An exposed phenylalanine, set on a strand among small and polar side chains, distinguished the site addressed on the target, bacterial large ribosomal subunit protein uL24. The binder was a nanobody. All structures and outcomes described here were computed, with no measured affinities behind them.

Target sequence: MRIKKGDSVLIIAGDDRGKTGKVLKVFSNKNRAIVEGVNFIKRHTRQTRRAQKGGIIEKEAPVNLSNLLVFCPKCSSPTKVSFKVLEGETGEKPSKVRICRKCGEII

Starting nanobody sequence: EVQLVESGGGLVQPGRSLTLSCAASGFTLSNYPNGWYRQAPGKQRELVAAIVIEMTEYADSVKGRFTISRDNAKNSIYLQMNSLRPEDTALYYCARARWSGNRYVVDVWGQGTQVTVSS

Here is the predicted structure of the unmutated complex.
Amino acid sequence: MRIKKGDSVLIIAGDDRGKTGKVLKVFSNKNRAIVEGVNFIKRHTRQTRRAQKGGIIEKEAPVNLSNLLVFCPKCSSPTKVSFKVLEGETGEKPSKVRICRKCGEII
Amino acid sequence: EVQLVESGGGLVQPGRSLTLSCAASGFTLSNYPNGWYRQAPGKQRELVAAIVIEMTEYADSVKGRFTISRDNAKNSIYLQMNSLRPEDTALYYCARARWSGNRYVVDVWGQGTQVTVSS
């Protein structure tokens, strides 16, 4: 819940430290996410009868969620996240929102 | 080699429009904060507009008149400058920045493109 698909994030550790990107997919059960343009791995393609030459392609691999900070859309800064429960109207389920710890606004 | 190259500057009359372009090479623009800065004669270089992923920010003096945008396919950012005023006259720089823990710090500058707004 801290990191969601579509979030803007800053990479704070590893070889891609300092890069920014959009979260394309989250794997909650593995504490990892795919971030656009980050953590490329090379994959070898096989030469086949129809493909005259094999090659190398690059594809984003998952990064650990602990390496990510979310950008707050209100203050445009990387921030840690806290959670707040908002009471629903009568008969509605309470909702949980993410709060920017830097400016206090809902993310 | 990491490089930023600005273009599109020139002499224009007040009230007219101009579009600046900045092409990046040696890195992927969309993976870094980027922006436009300007420096008028005798003044300090100041931020005009910034873009981080899909988020944009503007100096108060240009809000509503200038628009920053990015084309990922061309690895370029743009500054659309409308309703130009003589005080917009400056050398305009494209920049790449990094987050330093508490603020953005520019780590790559372009060479600059001159914009002159006068009758």

Numbering ran sequentially along each chain, without an antibody scheme. In the starting model, binder Asn31 and Pro33 in CDR1 met target Thr20. In CDR2, Val52, Ile53 and Met55 gathered around that phenylalanine, target Phe71, while Glu54 formed a salt bridge with target Lys22. In CDR3, Trp99 rested against target Leu10, Ser77 and Pro78. Each variant was made from, and compared with, the best nanobody so far, termed the incumbent.

## Variant 1

Met55 to Gln with Tyr104 to Val was predicted to bind worse. Gln55 retained methionine's contact with target Ser76 but not Phe71, and Val104 could not replace tyrosine's hydrogen bond to the Ser76 backbone. The pose also shifted, and the salt bridge to target Lys22 was lost.

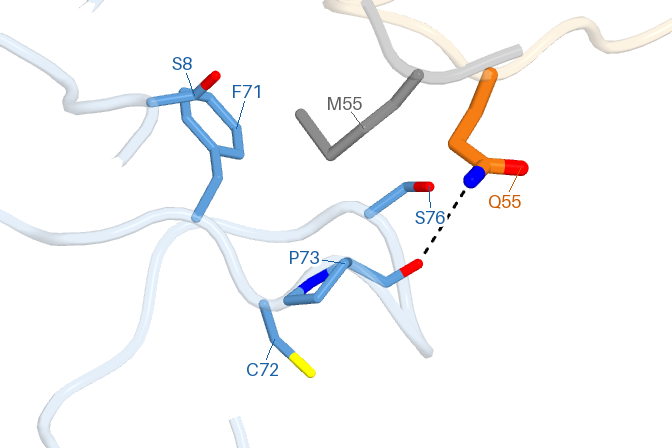
Met55 to Gln near target Phe71 and Ser76, with the old side chain gray, the new one orange and target residues blue. These views use one predicted model apiece and draw its polar contacts as dashes; the text counts only contacts that most of the models share.

## Variant 2

Asn31 to Thr with Pro33 to His was disfavored by the calculation. Thr31 preserved the main-chain hydrogen bonds to target Thr20 but lost those from asparagine's side chain to the backbone of target Thr20 and Glu36. His33 gave up proline's packing against Thr20. Either loss could have contributed.

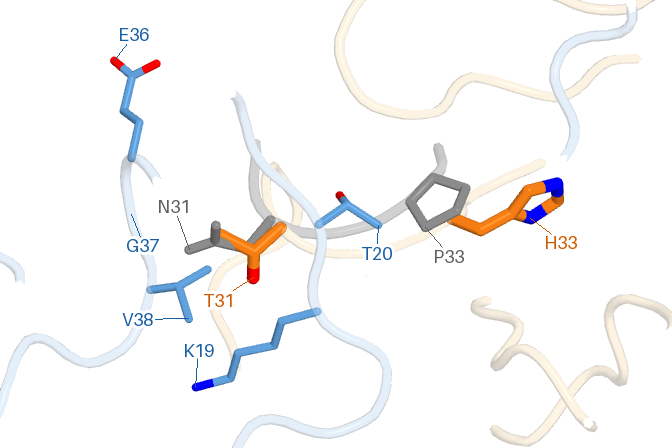
Asn31 to Thr and Pro33 to His beside target Lys19, Thr20 and Glu36.

## Variant 3

Tyr104 to Thr, alone, was predicted to be harmful. The hydrogen bond to the backbone of target Ser76 disappeared, as did the salt bridge between binder Glu54 and target Lys22. Threonine also carries a hydroxyl but, like valine earlier, was probably too short to reach the target.

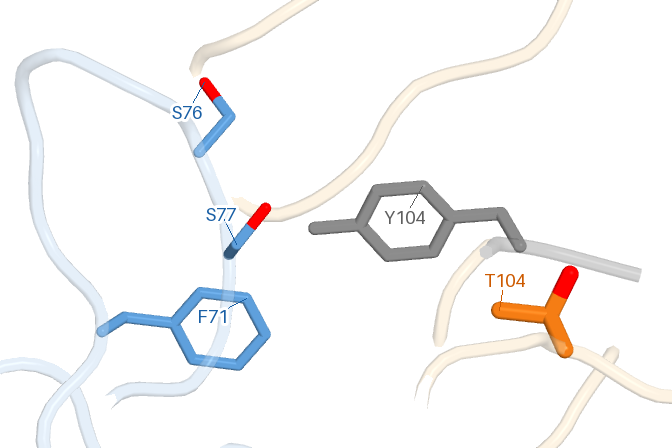
Tyr104 to Thr with target Phe71, Ser76 and Ser77.

## Variant 4

Asn31 to Leu was predicted to bind better, and this variant became the incumbent. Leucine gave up the amide's hydrogen bonds but kept the main-chain bonds to target Thr20 and the packing against target Lys19 and Gly37. Binder Tyr32 newly met target Gly18 and Lys19, and binder Ile53 reached target Lys22. Broader packing along this strand may have outweighed the polar losses.

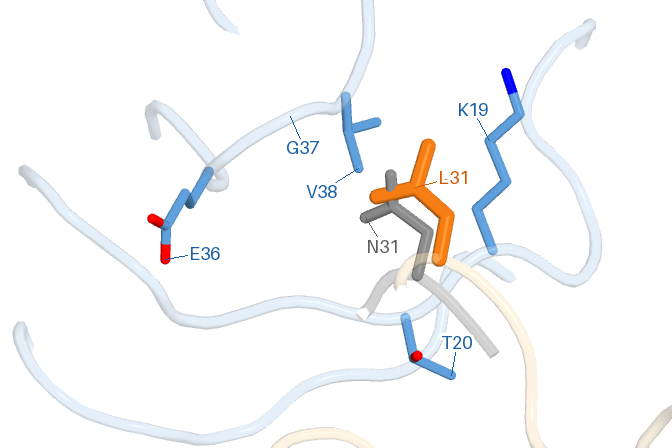
Asn31 to Leu beside target Lys19, Thr20 and Gly37.

## Variant 5

Glu57 to His was predicted to be harmless but no improvement, and was not retained. In the incumbent, glutamate only grazed target Cys75 and Ser76, and histidine made no persistent contact, so there was apparently little to lose.

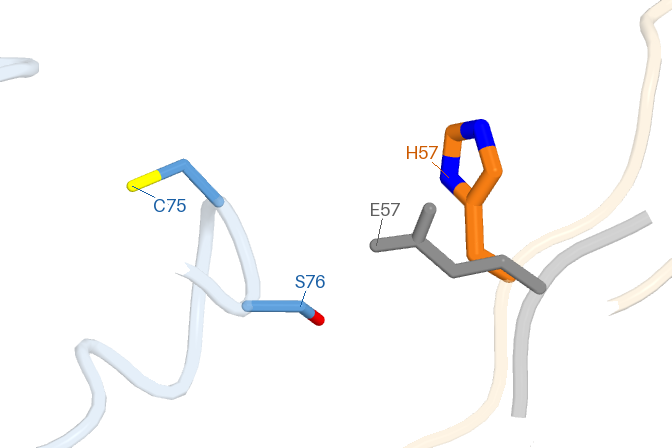
Glu57 to His near target Cys75 and Ser76.

## Variant 6

Leu31 to Asn with Glu57 to Lys was neither favored nor disfavored by the calculation, and the incumbent stood. Asparagine hydrogen-bonded to the backbone of target Thr20 and Gly37, while Lys57 stayed free. Binder Arg98 gained a bond to the backbone of target Arg17, but some packing against target Gly18 and Thr20 was lost. These changes may have balanced, suggesting that leucine's advantage depended on context.

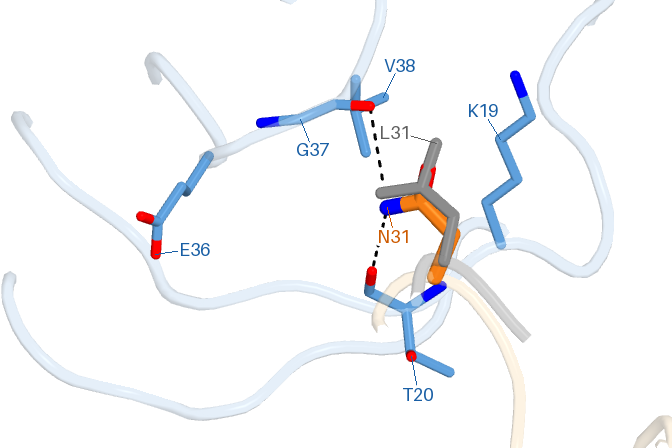
Leu31 to Asn with target Lys19, Thr20 and Gly37.

## Variant 7

Combining Val52 to Phe, Ile53 to Val and Tyr104 to Asp gave a design expected to be a far weaker binder. No reliable pose emerged. Binder Val52 and Ile53 had both lain against target Thr20 and Phe71, so a bulky ring might have crowded that patch, but the three effects could not be separated.

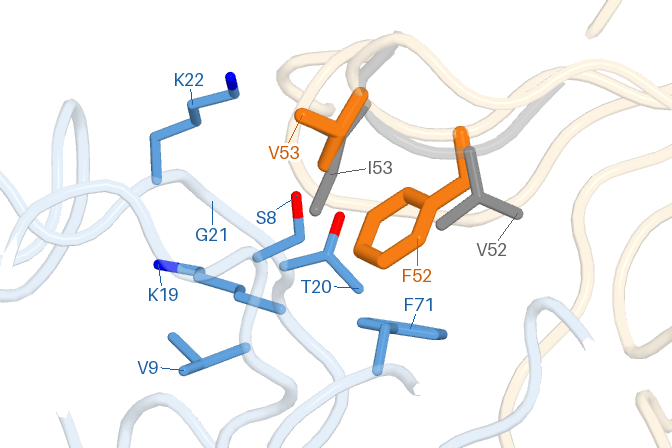
Ile53 to Val and Val52 to Phe, laid onto the earlier design's pose, near target Thr20, Gly21 and Phe71.

## Variant 8

Leu31 to Ala, Glu57 to Asn and Trp99 to Tyr together left predicted binding about the same and were not kept. Alanine lost the packing against target Lys19 and one hydrogen bond to target Thr20, and Asn57 found no partner. Tyr99 still covered target Leu10 and Pro78 and added a main-chain bond to target Gly18. Binder Arg98 also bonded to the backbone of target Asp15 and Arg17, so gains in CDR3 may have offset losses in CDR1.

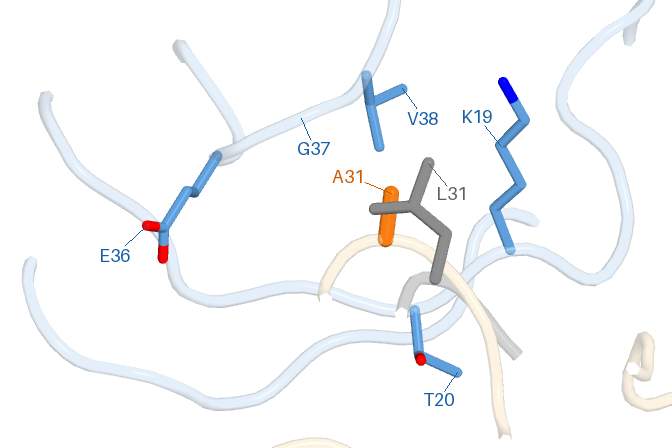
Leu31 to Ala beside target Lys19, Thr20 and Gly37.

## Variant 9

Val52 to Met with Trp99 to Ile was strongly disfavored by the calculation. The nanobody could not be placed with confidence. Valine had fitted against target Thr20 and Phe71, and tryptophan against target Leu10 and Pro78. A longer side chain at the first site, loss of the flat ring at the second, or both could have been responsible.

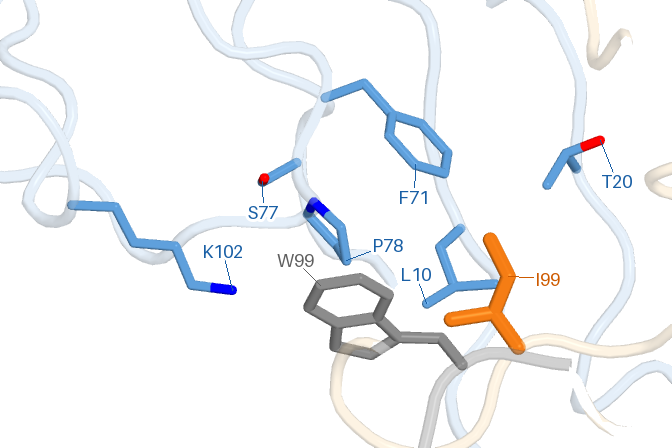
Trp99 to Ile near target Leu10, Phe71 and Pro78.

## Variant 10

With Leu31 to Arg, Met55 to Gln and Tyr104 to Arg, the nanobody was predicted to bind far worse. Its position was too uncertain to assign contacts. Leucine had packed against target Lys19, where arginine might meet charge repulsion, and methionine against target Phe71, which a polar amide would probably suit less well.

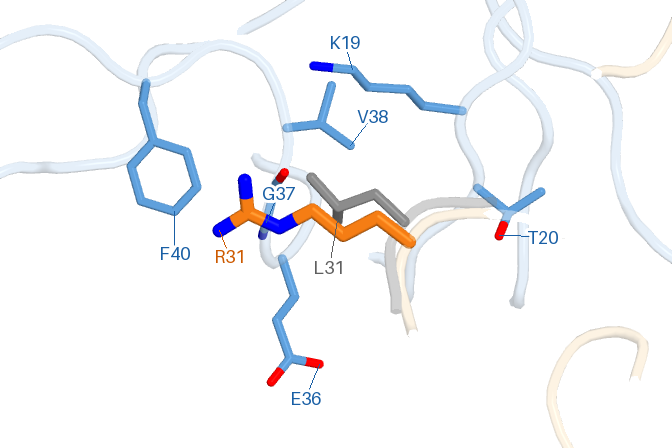
Leu31 to Arg with target Lys19, Thr20 and Glu36.

## Variant 11

Leu31 to Ile was predicted to be harmful. Isoleucine reproduced leucine's contacts with target Lys19, Thr20 and Gly37, although neighboring binder Tyr32 parted from target Gly18. The contacts explained little else; branching close to the backbone may have fitted this loop poorly.

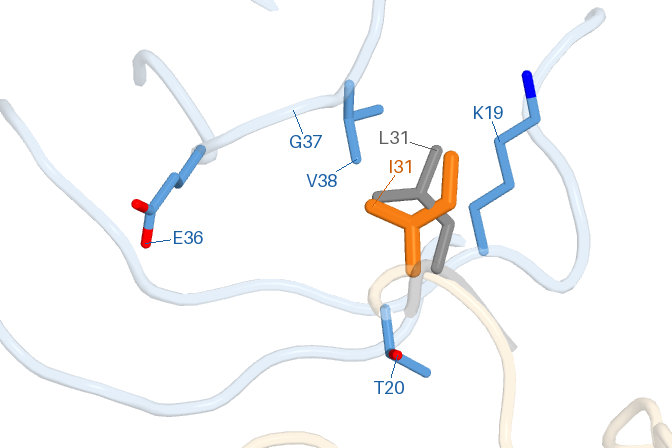
Leu31 to Ile beside target Lys19, Thr20 and Gly37.

## Variant 12

Ile53 to Val with Glu54 to Asp was favored by the calculation, and both were carried forward. Valine no longer reached target Phe71 but stayed against target Ser8, Thr20, Gly21 and Lys22. Aspartate kept the Lys22 salt bridge and added a hydrogen bond to Ser8. Elsewhere, binder Glu57 bonded to target Ser76 and binder Val52 left Thr20. The shorter pair may have seated CDR2 more comfortably, though neither substitution was tested alone.

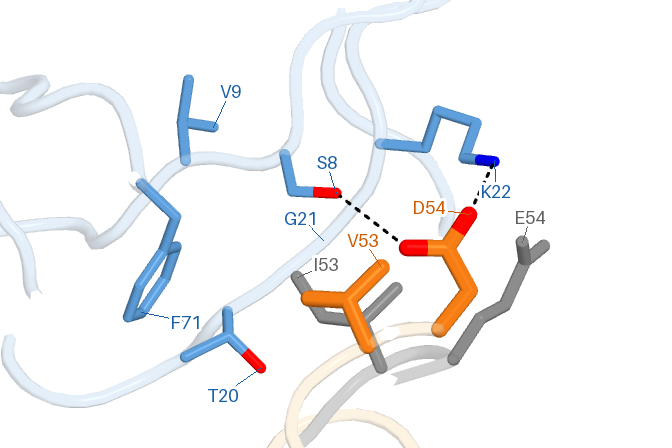
Ile53 to Val and Glu54 to Asp near target Ser8, Lys22 and Phe71.

## Variant 13

Pro33 to Tyr yielded a design expected to be a weaker binder. Proline's compact ring had rested on target Thr20, whereas tyrosine found no lasting contact. Binder Glu57 and Tyr104 both lost hydrogen bonds to target Ser76, which new packing by binder Val52 and Tyr104 apparently did not repay.

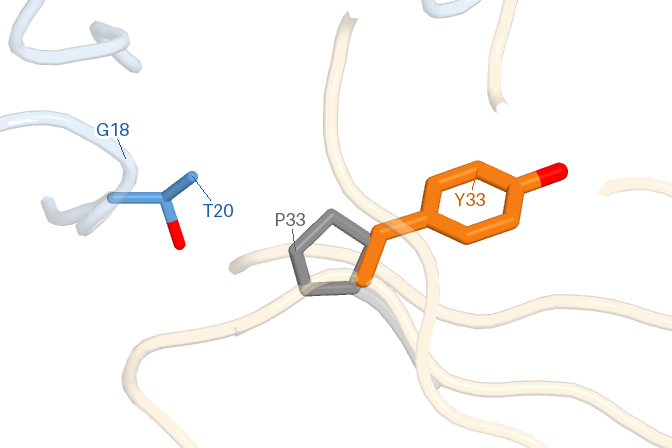
Pro33 to Tyr with target Gly18 and Thr20.

## Variant 14

Arg98 to Gln was predicted to be harmless, without displacing the incumbent. Arginine had no stable partner in this background and glutamine merely brushed target Gly18, suggesting that the positive charge was dispensable.

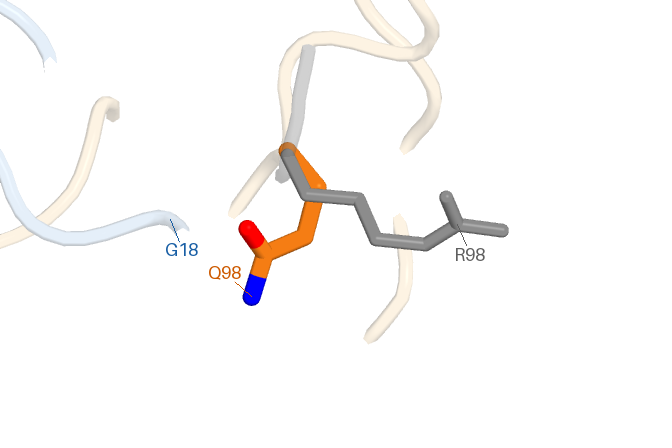
Arg98 to Gln near target Gly18.

## Variant 15

Asn34 to Thr, Arg98 to Gln and Ser100 to Glu made no appreciable difference to predicted binding and were set aside. None of these positions engaged the target steadily before or after, which probably explained their tolerance; Gln98 again only skimmed target Gly18.

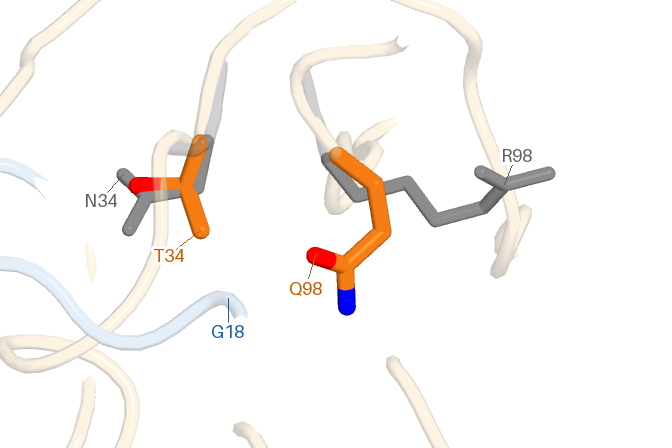
Arg98 to Gln and Asn34 to Thr with target Gly18.

## Variant 16

Leu31 to Ala, Val53 to Ser and Trp99 to Gln were jointly predicted to be very harmful. No dependable complex was obtained. The substitutions removed nonpolar surface from all three loops, where it had met target Lys19, Gly21, Leu10 and Pro78, among others. Ala31 had been tolerated in variant 8, which cast more suspicion on the polar replacements or the cumulative loss.

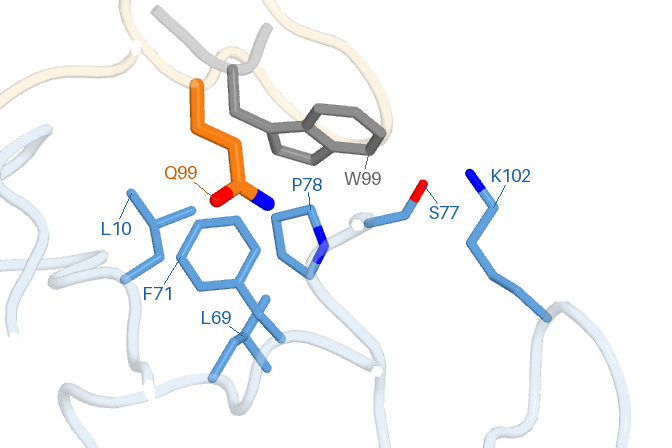
Trp99 to Gln, laid onto the earlier design's pose, near target Leu10, Ser77 and Pro78.

## Variant 17

Pro33 to Tyr, Arg98 to Gln and Tyr104 to Trp were jointly predicted to be helpful, and all entered the incumbent. Trp104 exchanged the hydrogen bond to target Ser76 for packing against target Phe71 and Pro78. Binder Val52 regained target Thr20 and binder Glu57 left Ser76, while Tyr33 and Gln98 made little or no contact. Because Tyr33 alone had been disfavored and Gln98 neutral, the broad indole ring was the likeliest source of the gain, although it was not tested singly.

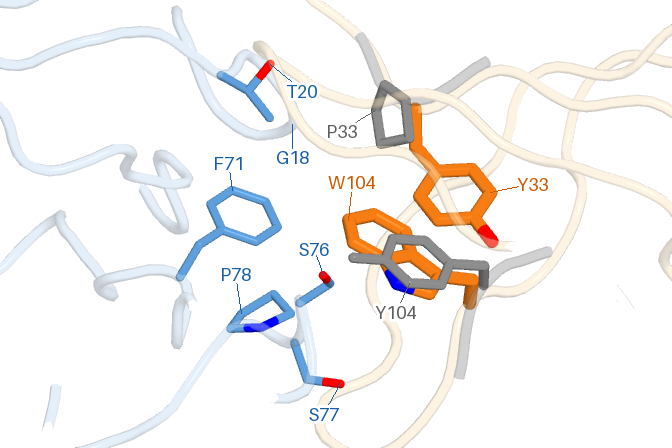
Tyr104 to Trp and Pro33 to Tyr with target Thr20, Phe71 and Pro78.

## Variant 18

Gln98 to Tyr with Trp99 to Phe was predicted to bind worse. Tyr98 lost a marginal contact with target Gly18, and Phe99 met target Leu10 and Pro78 just as tryptophan had. The contacts thus offered no clear explanation, though the smaller ring may have covered that patch less fully.

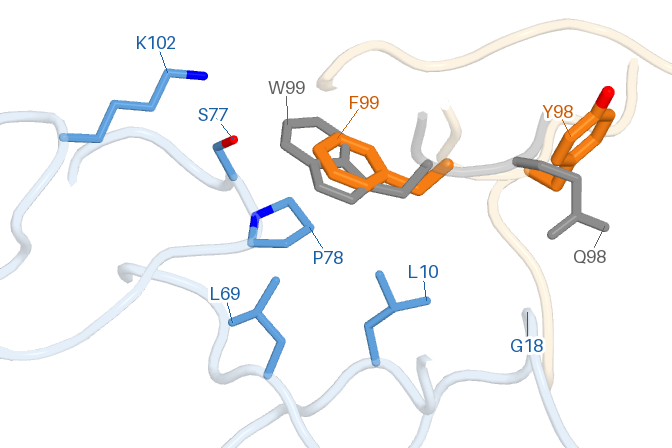
Trp99 to Phe and Gln98 to Tyr near target Leu10, Gly18 and Pro78.

## Variant 19

The combination of Leu31 to Ala, Val53 to His and Trp99 to Tyr was heavily disfavored by the calculation. It yielded no trustworthy pose. Ala31 and Tyr99 had been tolerated together in variant 8, albeit in another background. By inference, histidine may have been too large or polar for valine's seat against target Ser8, Thr20, Gly21 and Lys22.

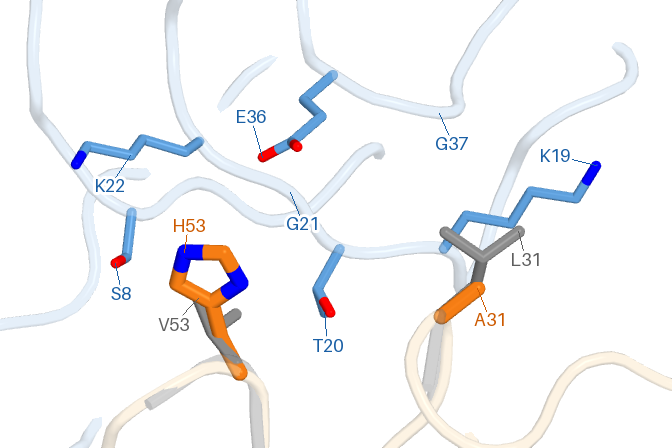
Val53 to His and Leu31 to Ala beside target Ser8, Lys19, Thr20 and Lys22.

## Final design and site preferences

Variant 17 was the best design overall and was predicted to bind far better than the start, with a confidently modelled interface. It carried Asn31 to Leu, Pro33 to Tyr, Ile53 to Val, Glu54 to Asp, Arg98 to Gln and Tyr104 to Trp.

Final nanobody sequence: EVQLVESGGGLVQPGRSLTLSCAASGFTLSLYYNGWYRQAPGKQRELVAAIVVDMTEYADSVKGRFTISRDNAKNSIYLQMNSLRPEDTALYYCARAQWSGNRWVVDVWGQGTQVTVSS

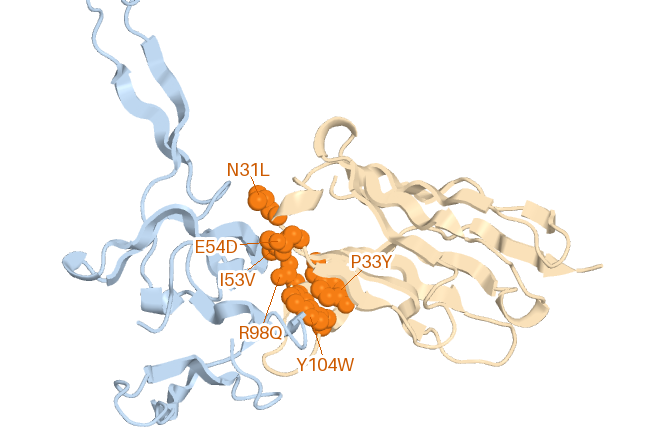
The whole final complex, with the target pale blue, the binder pale orange and side chains differing from the start as orange spheres.

The predictions favored main-chain pairing with target Thr20, surrounded by nonpolar packing. In CDR1, this meant leucine at position 31 against target Lys19 and Gly37, with binder Tyr32 alongside. In CDR2, it meant compact valines at 52 and 53, an acidic residue at 54 facing target Lys22, and methionine at 55 against target Phe71. In CDR3, large aromatic rings at 99 and 104 covered target Leu10, Phe71 and Pro78. Binder positions 34, 57, 98 and 100 tolerated change.

The predictions argued against beta-branched residues at binder position 31 and short side chains at 104. Less directly, since the evidence came from combined substitutions, they also argued against extra bulk at 52, polar residues at 53 or 55, and loss of the aromatic ring at 99.